Interviewer: The target is the lysozyme inhibitor LprI-like N-terminal domain-containing protein from Pseudomonas.

Target sequence: MIARFIVVMLFGFGVCYADSVYPDLCLSGGMDSQDVYECSKYKVEGAGKVLNDIYKDLNNRISIEYKADPKLGEELREYIKKSQRAWINLRDANCAIESFVISPETQAFETIRNNCVARESIERARYLKSLRF

Starting minibinder: MYTEEEKELADRLFSLAVAFKKIAKEKGITDPEEIEKEGRKYLREKMGNPSARAFFLFDFFVNN

Here is the predicted structure of the unmutated complex.
């Protein structure tokens, strides 16, 4: 339900976490390996934008909810920032594990790593969007 | 260290895996054991005598 409204209506909240954040190229059947590689780059970019928008929205929600106690709101934002930095490191390490068996400096390597990064970034955005105060 | 030949092999196996996945989808093959069996058959047809490394990477690309 939220995903359908997000695809149609919203940016910042409403970006669908499904295929609609990606170019139509990524949705076409019959992609060859070059197309899959190019699509993987768009997936990273699109997932990164979704995550960045959700992260900014989270900080805005904290400012609104803690208007009466801004010092406490700032403390919560510090925990969120620390969590995000740790998550970026974890994501990058896990995606290096997932792509380890593939020769670097290849389209195959980049595709596997990019898809991992995009997948993990969308999952992180869902977590951050779910947070309530 | 990876040679240029090893990099070219990785991208060739990736291309073959993408092609095989399209064929498997068109034929309605969904069982993982059948995918593995048909995929390895496909790779032999395309490469003749693939190395153990080639089979491993191909299977990896088919499943990822």
């Amino acid at each position: 339900m939220i995903a359908r409204f997000i695809v149609v209506m919203l940016f910042g909240f409403g970006v669908c976490y499904a295929d609609s954040v990606y170019p139509d190229l990524c949705l076409s059947g019959g992609m060859d390996s070059q197309d899959v590689y190019e699509c993987s780059k768009y997936k990273v970019e699109g997932a990164g934008k979704v995550l960045n928008d959700i992260y900014k929205d989270l900080n805005n929600r904290i400012s609104i909810e803690y208007k009466a106690d801004p010092k406490l709101g700032e403390e919560l934002r510090e925990y969120i920032k620390k969590s995000q930095r740790a998550w970026i490191n974890l994501r990058d390490a896990n995606c290096a594990i997932e792509s380890f068996v593939i020769s670097p400096e290849t389209q195959a390597f980049e595709t596997i790593r990019n898809n991992c990064v995009a997948r993990e970034s969308i999952e992180r955005a869902r977590y951050l969007k779910s947070l309530r105060f | 260290m990876y040679t240029e030949e090893e990099k070219e092999l990785a991208d060739r196996l990736f291309s073959l895996a993408v092609a095989f996945k399209k064929i498997a989808k068109e034929k309605g093959i969904t069982d993982p054991e059948e995918i593995e069996k048909e995929g390895r058959k496909y790779l032999r047809e395309k490469m003749g005598n693939p190395s153990a490394r080639a089979f491993f990477l191909f299977d990896f690309f088919v499943n990822n």

Designer: All structures and changes in binding here are predictions, not measurements.

Interviewer: How does D11P/F14Y/F60D compare with the starting design?

Designer: It ranks far lower, with no reliable placement on the target. In the starting binder, Asp11 hydrogen-bonds to the backbone of target Gln107 and Ala108. Binder Phe14 lies against target Ser33, Val36, Ala108 and Thr111, and binder Phe60 covers target Val101, Ile102 and Ile112. Proline cannot make those bonds and may distort helix 1, while tyrosine and aspartate bring polar groups to greasy surfaces. Any of them could be responsible.

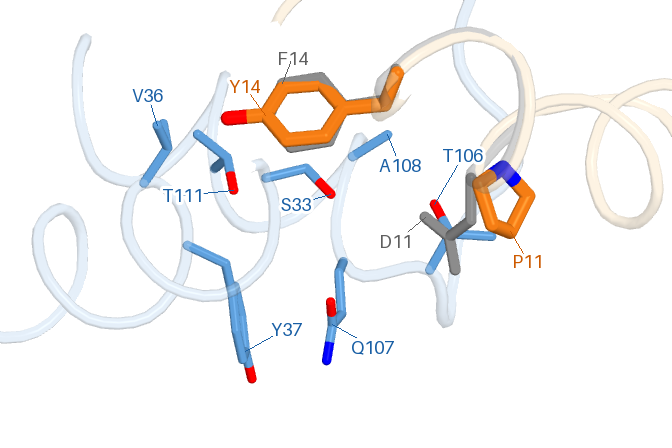
F14Y and D11P, laid onto the earlier pose near target Ser33, Val36, Gln107 and Ala108, with old side chains gray, new ones orange and target residues blue. Throughout, dashed lines are the polar contacts of just the one model drawn; the text counts only contacts that most of the models share.

Interviewer: What about D59E?

Designer: Predicted affinity is essentially unchanged, so the starting design remains the current lead. Neither acid at this helix 3 position keeps a lasting contact with the target.

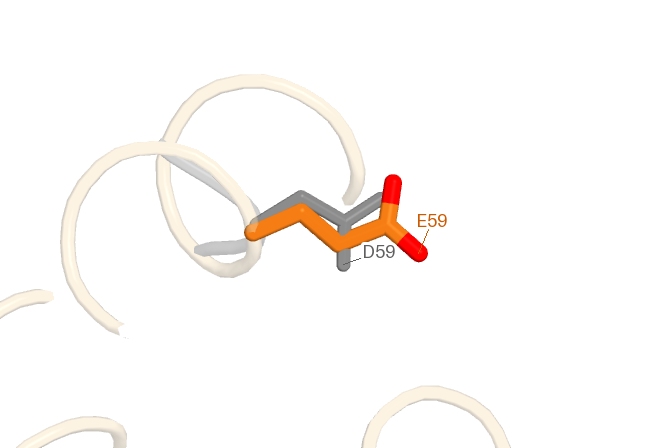
D59E, with no target residue near enough to draw.

Interviewer: And K7T/S15Q/F56L?

Designer: Predicted affinity falls sharply, and the binding mode is uncertain. In the current lead, Lys7 on helix 1 forms a salt bridge with target Glu105, which threonine cannot do. Binder Ser15 grazes target Ser33 and binder Phe56 rests on target Val101, so a longer glutamine or a missing ring may also matter.

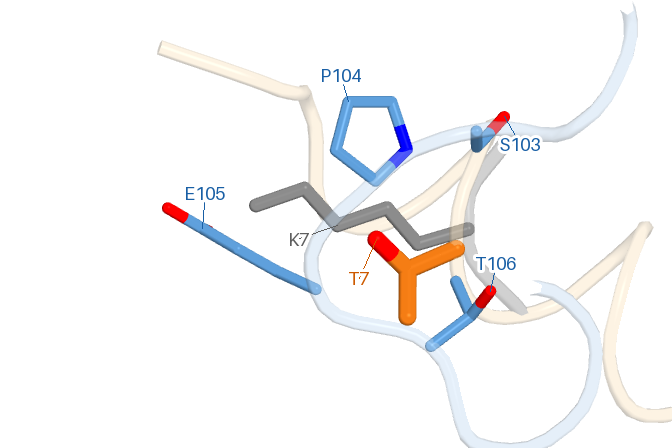
K7T, laid onto the earlier pose beside target Ser103, Pro104, Glu105 and Thr106.

Interviewer: What does K7D/D11W/F14H/K22I do?

Designer: It is predicted to destabilize the complex greatly, leaving no dependable model. On helix 1, Asp7 would face a like charge in target Glu105, Trp11 would give up the carboxylate's hydrogen bonds, and His14 would offer a smaller, more polar ring. Binder Lys22, which meets target Gly30, also goes. These effects cannot be separated.

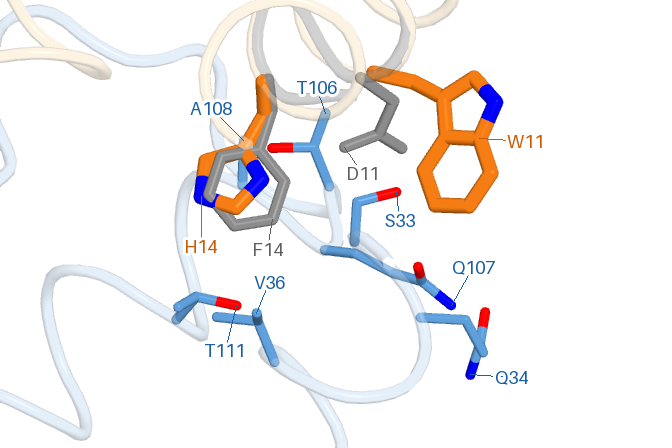
D11W and F14H, laid onto the earlier pose near target Ser33, Val36, Gln107 and Ala108.

Interviewer: How does F61Y fare?

Designer: It underperforms in silico by a wide margin. Binder Phe61, on helix 3, sits against target Ile102 and Ala108. The variant has no trustworthy pose, but it adds only a hydroxyl, so this nonpolar spot probably lacks room or a hydrogen-bond partner for one.

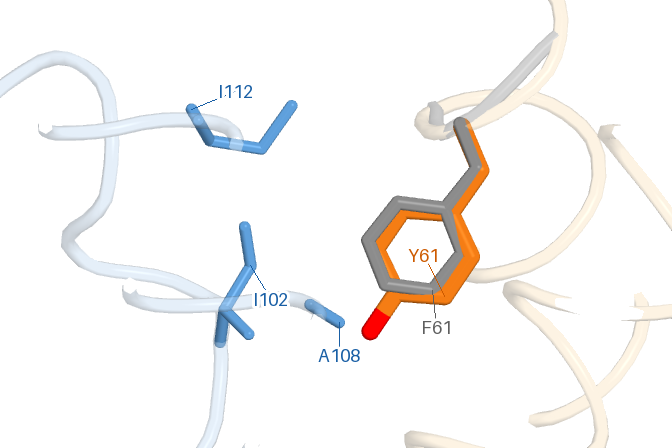
F61Y beside target Ile102, Ala108 and Ile112.

Interviewer: What happens with F14L/K25R/E45K/F56L?

Designer: The variant ranks much lower and cannot be placed with confidence. Binder Lys25 and Glu45 have no persistent target contacts, so suspicion falls on the two interface phenylalanines. Leucine is still hydrophobic, but may cover the surfaces around target Val36 and Val101 less fully.

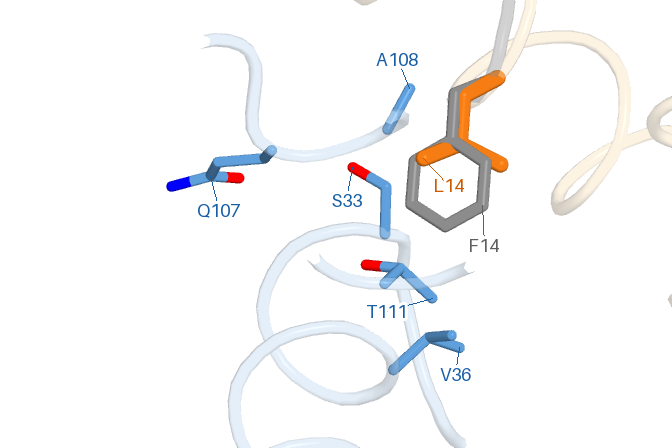
F14L among target Ser33, Val36, Gln107, Ala108 and Thr111.

Interviewer: And A10I/F56W/N64H?

Designer: Predicted affinity falls, with no clear binding mode. Binder Ala10 just reaches target Ser103, Thr106 and Ala108, and the binder's terminal Asn64 brushes target Ile112. Isoleucine might crowd the target loop, as might tryptophan beside target Val101, but neither replacement is isolated.

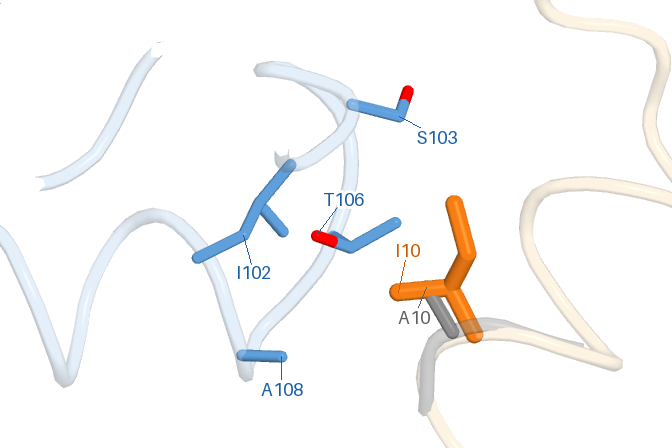
A10I near target Ile102, Ser103, Thr106 and Ala108.

Interviewer: What about M1K?

Designer: It ranks higher and becomes the current lead. Met1, in the binder's opening loop, has no stable contact, whereas Lys1 hydrogen-bonds through its backbone to target Ser103. Binder Lys22 also gains a hydrogen bond to the backbone of target Gly30, while binder Lys7 loses its packing against target Glu105 but keeps the salt bridge. Since the bond at position 1 uses the backbone, lysine may help by changing how the terminus lies.

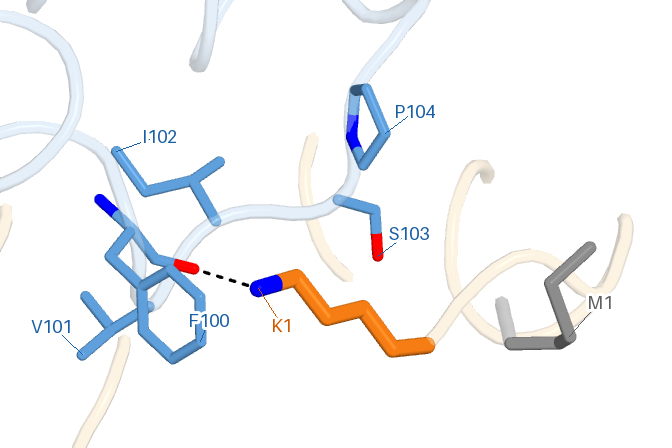
M1K, with the old binder laid onto the new pose, beside target Phe100 through Pro104.

Interviewer: How does S15A/K46E/N64Q compare?

Designer: It outperforms the current lead in silico, and all three replacements carry forward alongside M1K. Binder Gln64 now rests against target Ile112, which the shorter asparagine only brushes. Binder Ala15 grazes target Ser33 as serine does, position 46 on helix 2 stays out of contact, and binder Lys22 loses its new hydrogen bond. Glutamine's reach is a plausible explanation, though it is not tested alone.

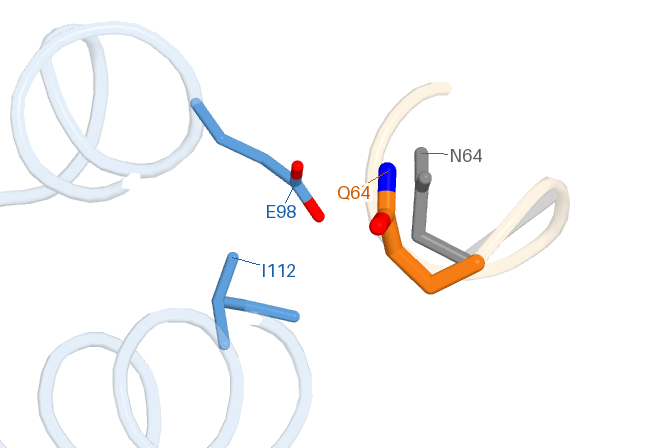
N64Q near target Glu98 and Ile112.

Interviewer: What does A10V/D11S/A15S/F56Y do?

Designer: Predicted affinity falls steeply, and no convincing complex emerges. Serine may be too short to reproduce binder Asp11's bonds to the target backbone. Valine also adds bulk near target Ala108, and hydroxyls appear near target Ser33 and Val101, so the cause is ambiguous.

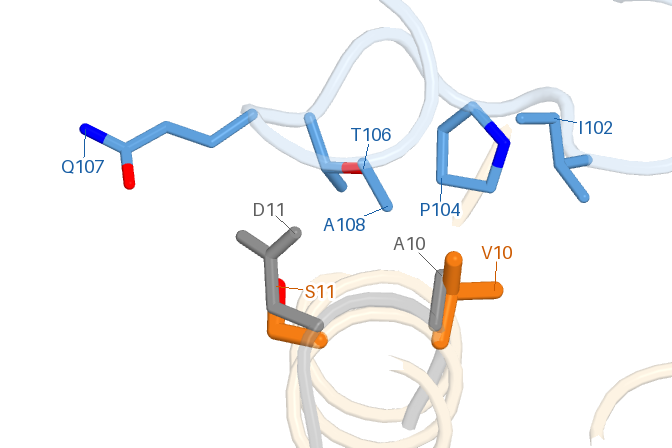
D11S and A10V near target Ile102, Thr106, Gln107 and Ala108.

Interviewer: And K22V?

Designer: It ranks lower. Binder Lys22, on helix 1, lies against target Gly30 and Met31, while valine reaches only Gly30. Binder Tyr2 gains contact with target Ser103, but the longer side chain at position 22 seems to suit this edge of the site better.

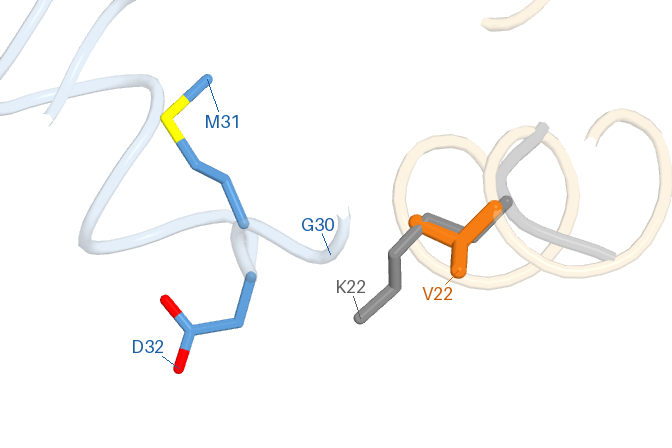
K22V beside target Gly30, Met31 and Asp32.

Interviewer: How does E6S/A15H/L57V fare?

Designer: It is predicted to destabilize the complex substantially. Two glancing contacts become hydrogen bonds, binder Ser6 to target Ser103 and binder His15 to target Ser33. Binder position 57 shifts its light touch from target Val101 to Ile102, and binder Asp11 loses its packing against target Gln107. Histidine might displace helix 1, or valine might weaken helix 3, but the contacts do not clearly explain so large a drop.

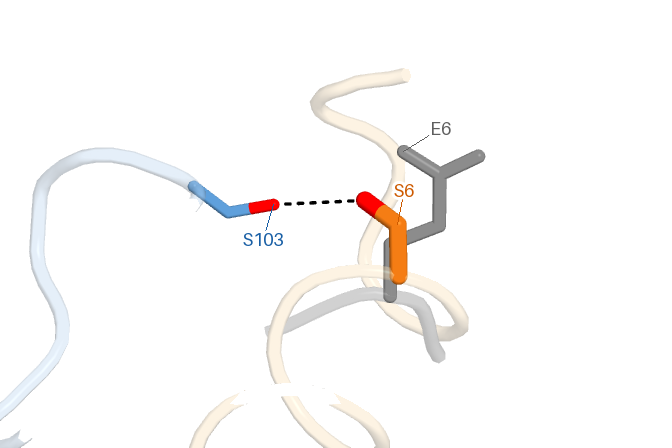
E6S beside target Ser103.

Interviewer: What about F60T?

Designer: It ranks far lower. Binder Phe60 covers target Val101 and Ile102, whereas threonine holds no lasting contact. Binder Lys1 also loses its bond to target Ser103, and new contacts from binder Tyr2 and Phe14 do not compensate. This hydrophobic patch appears to need a large nonpolar partner.

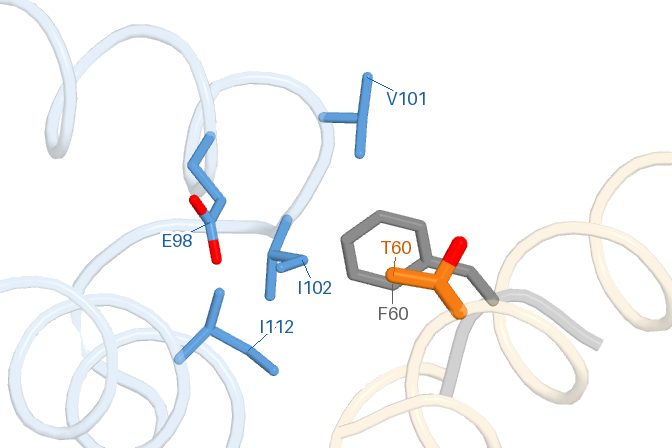
F60T near target Glu98, Val101, Ile102 and Ile112.

Interviewer: What happens with K7R/A15L/F56I/Q64V?

Designer: It underperforms severely in silico, and its position on the target is unresolved. Arginine keeps the charge facing target Glu105 but changes its geometry, and leucine adds bulk near target Ser33. Isoleucine and valine have less reach toward target Val101 and Ile112 than binder Phe56 and Gln64. Any of these could contribute.

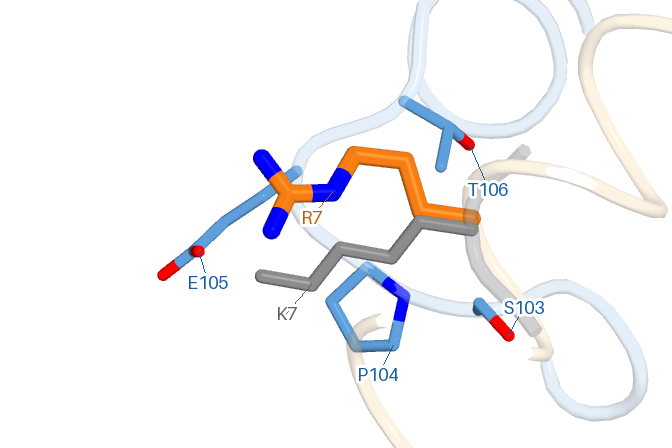
K7R, laid onto the earlier pose beside target Ser103, Pro104, Glu105 and Thr106.

Interviewer: And K37R/D59E/Q64H?

Designer: Predicted affinity falls. Binder His64 meets target Glu98 instead of Ile112, and binder Lys1 loses its bond to target Ser103. Binder positions 37 and 59 remain out of contact, and D59E alone is neutral in the starting design, so histidine is the likeliest cause, though unproven.

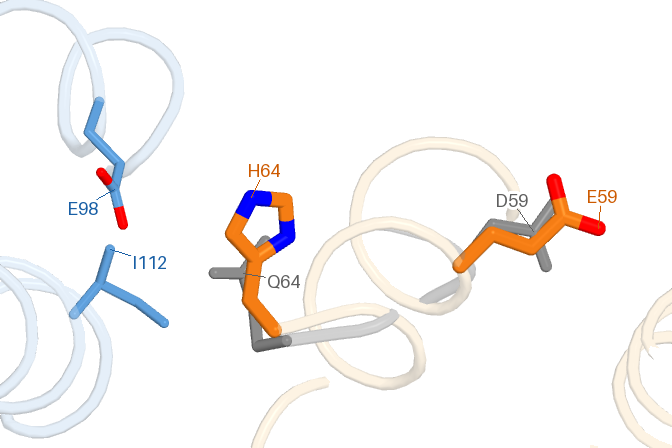
Q64H and D59E, with target Glu98 and Ile112.

Interviewer: How does E6S/E8R/L13A/D59E fare?

Designer: Predicted affinity rises, and all four replacements join the current lead. Binder Glu6 only skims target Ser103, whereas Ser6 hydrogen-bonds to it through its own backbone. Binder Lys1 gains packing against target Pro104, and binder Lys7 against target Ser103. The other replaced positions have no regular target contact before or after. A smaller residue at position 6 may let helix 1 settle closer, but E6S also appears in a variant that ranks far lower, so it cannot take the credit alone.

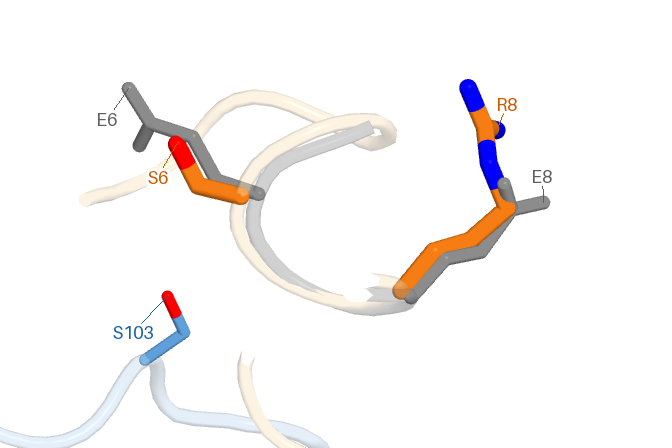
E6S and E8R, with target Ser103.

Interviewer: Which design is best overall?

Designer: The one carrying M1K/E6S/E8R/L13A/S15A/K46E/D59E/N64Q. It ranks far higher than the start, and its interface is predicted with confidence.

Final sequence: KYTEESKRLADRAFALAVAFKKIAKEKGITDPEEIEKEGRKYLREEMGNPSARAFFLFEFFVNQ

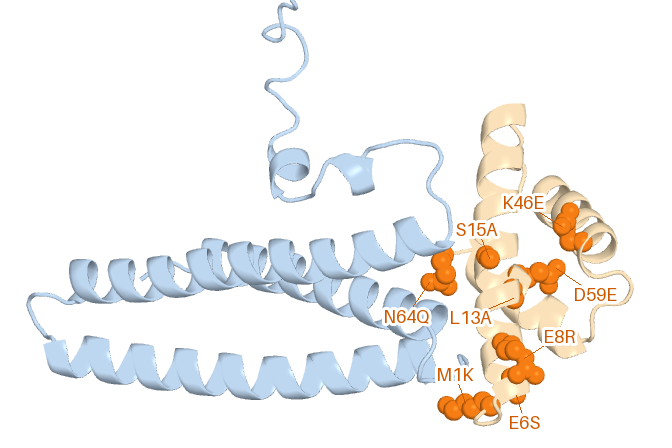
The whole final complex, with the target pale blue, the binder pale orange and side chains that differ from the start as orange spheres.

Interviewer: What does this target want from a binder?

Designer: The predictions favor a hydrophobic center. Binder Phe56, Phe60 and Phe61 together cover target Val101, Ile102, Ala108 and Ile112, while binder Phe14 and Val18 meet target Ser33 and Val36. The case for phenylalanine is strongest at positions 60 and 61, where single replacements rank far lower.

Around that center, they favor keeping binder Asp11 against the backbone of target Gln107 and Ala108, and binder Lys7 opposite target Glu105, though both are only replaced in combinations. Binder Arg53 bonds to the backbone of target Val101 but is never varied. At the edges, they favor binder Lys1 and, tentatively, Ser6 near target Ser103, the reach of binder Lys22 toward target Met31, and probably binder Gln64 on target Ile112.

They argue against small or polar substitutes for the central rings and, less firmly, against bulk at binder positions 10 and 15. Every predicted gain leaves the center intact and comes with new contacts at the rim, although extra hydrogen bonds alone do not guarantee one.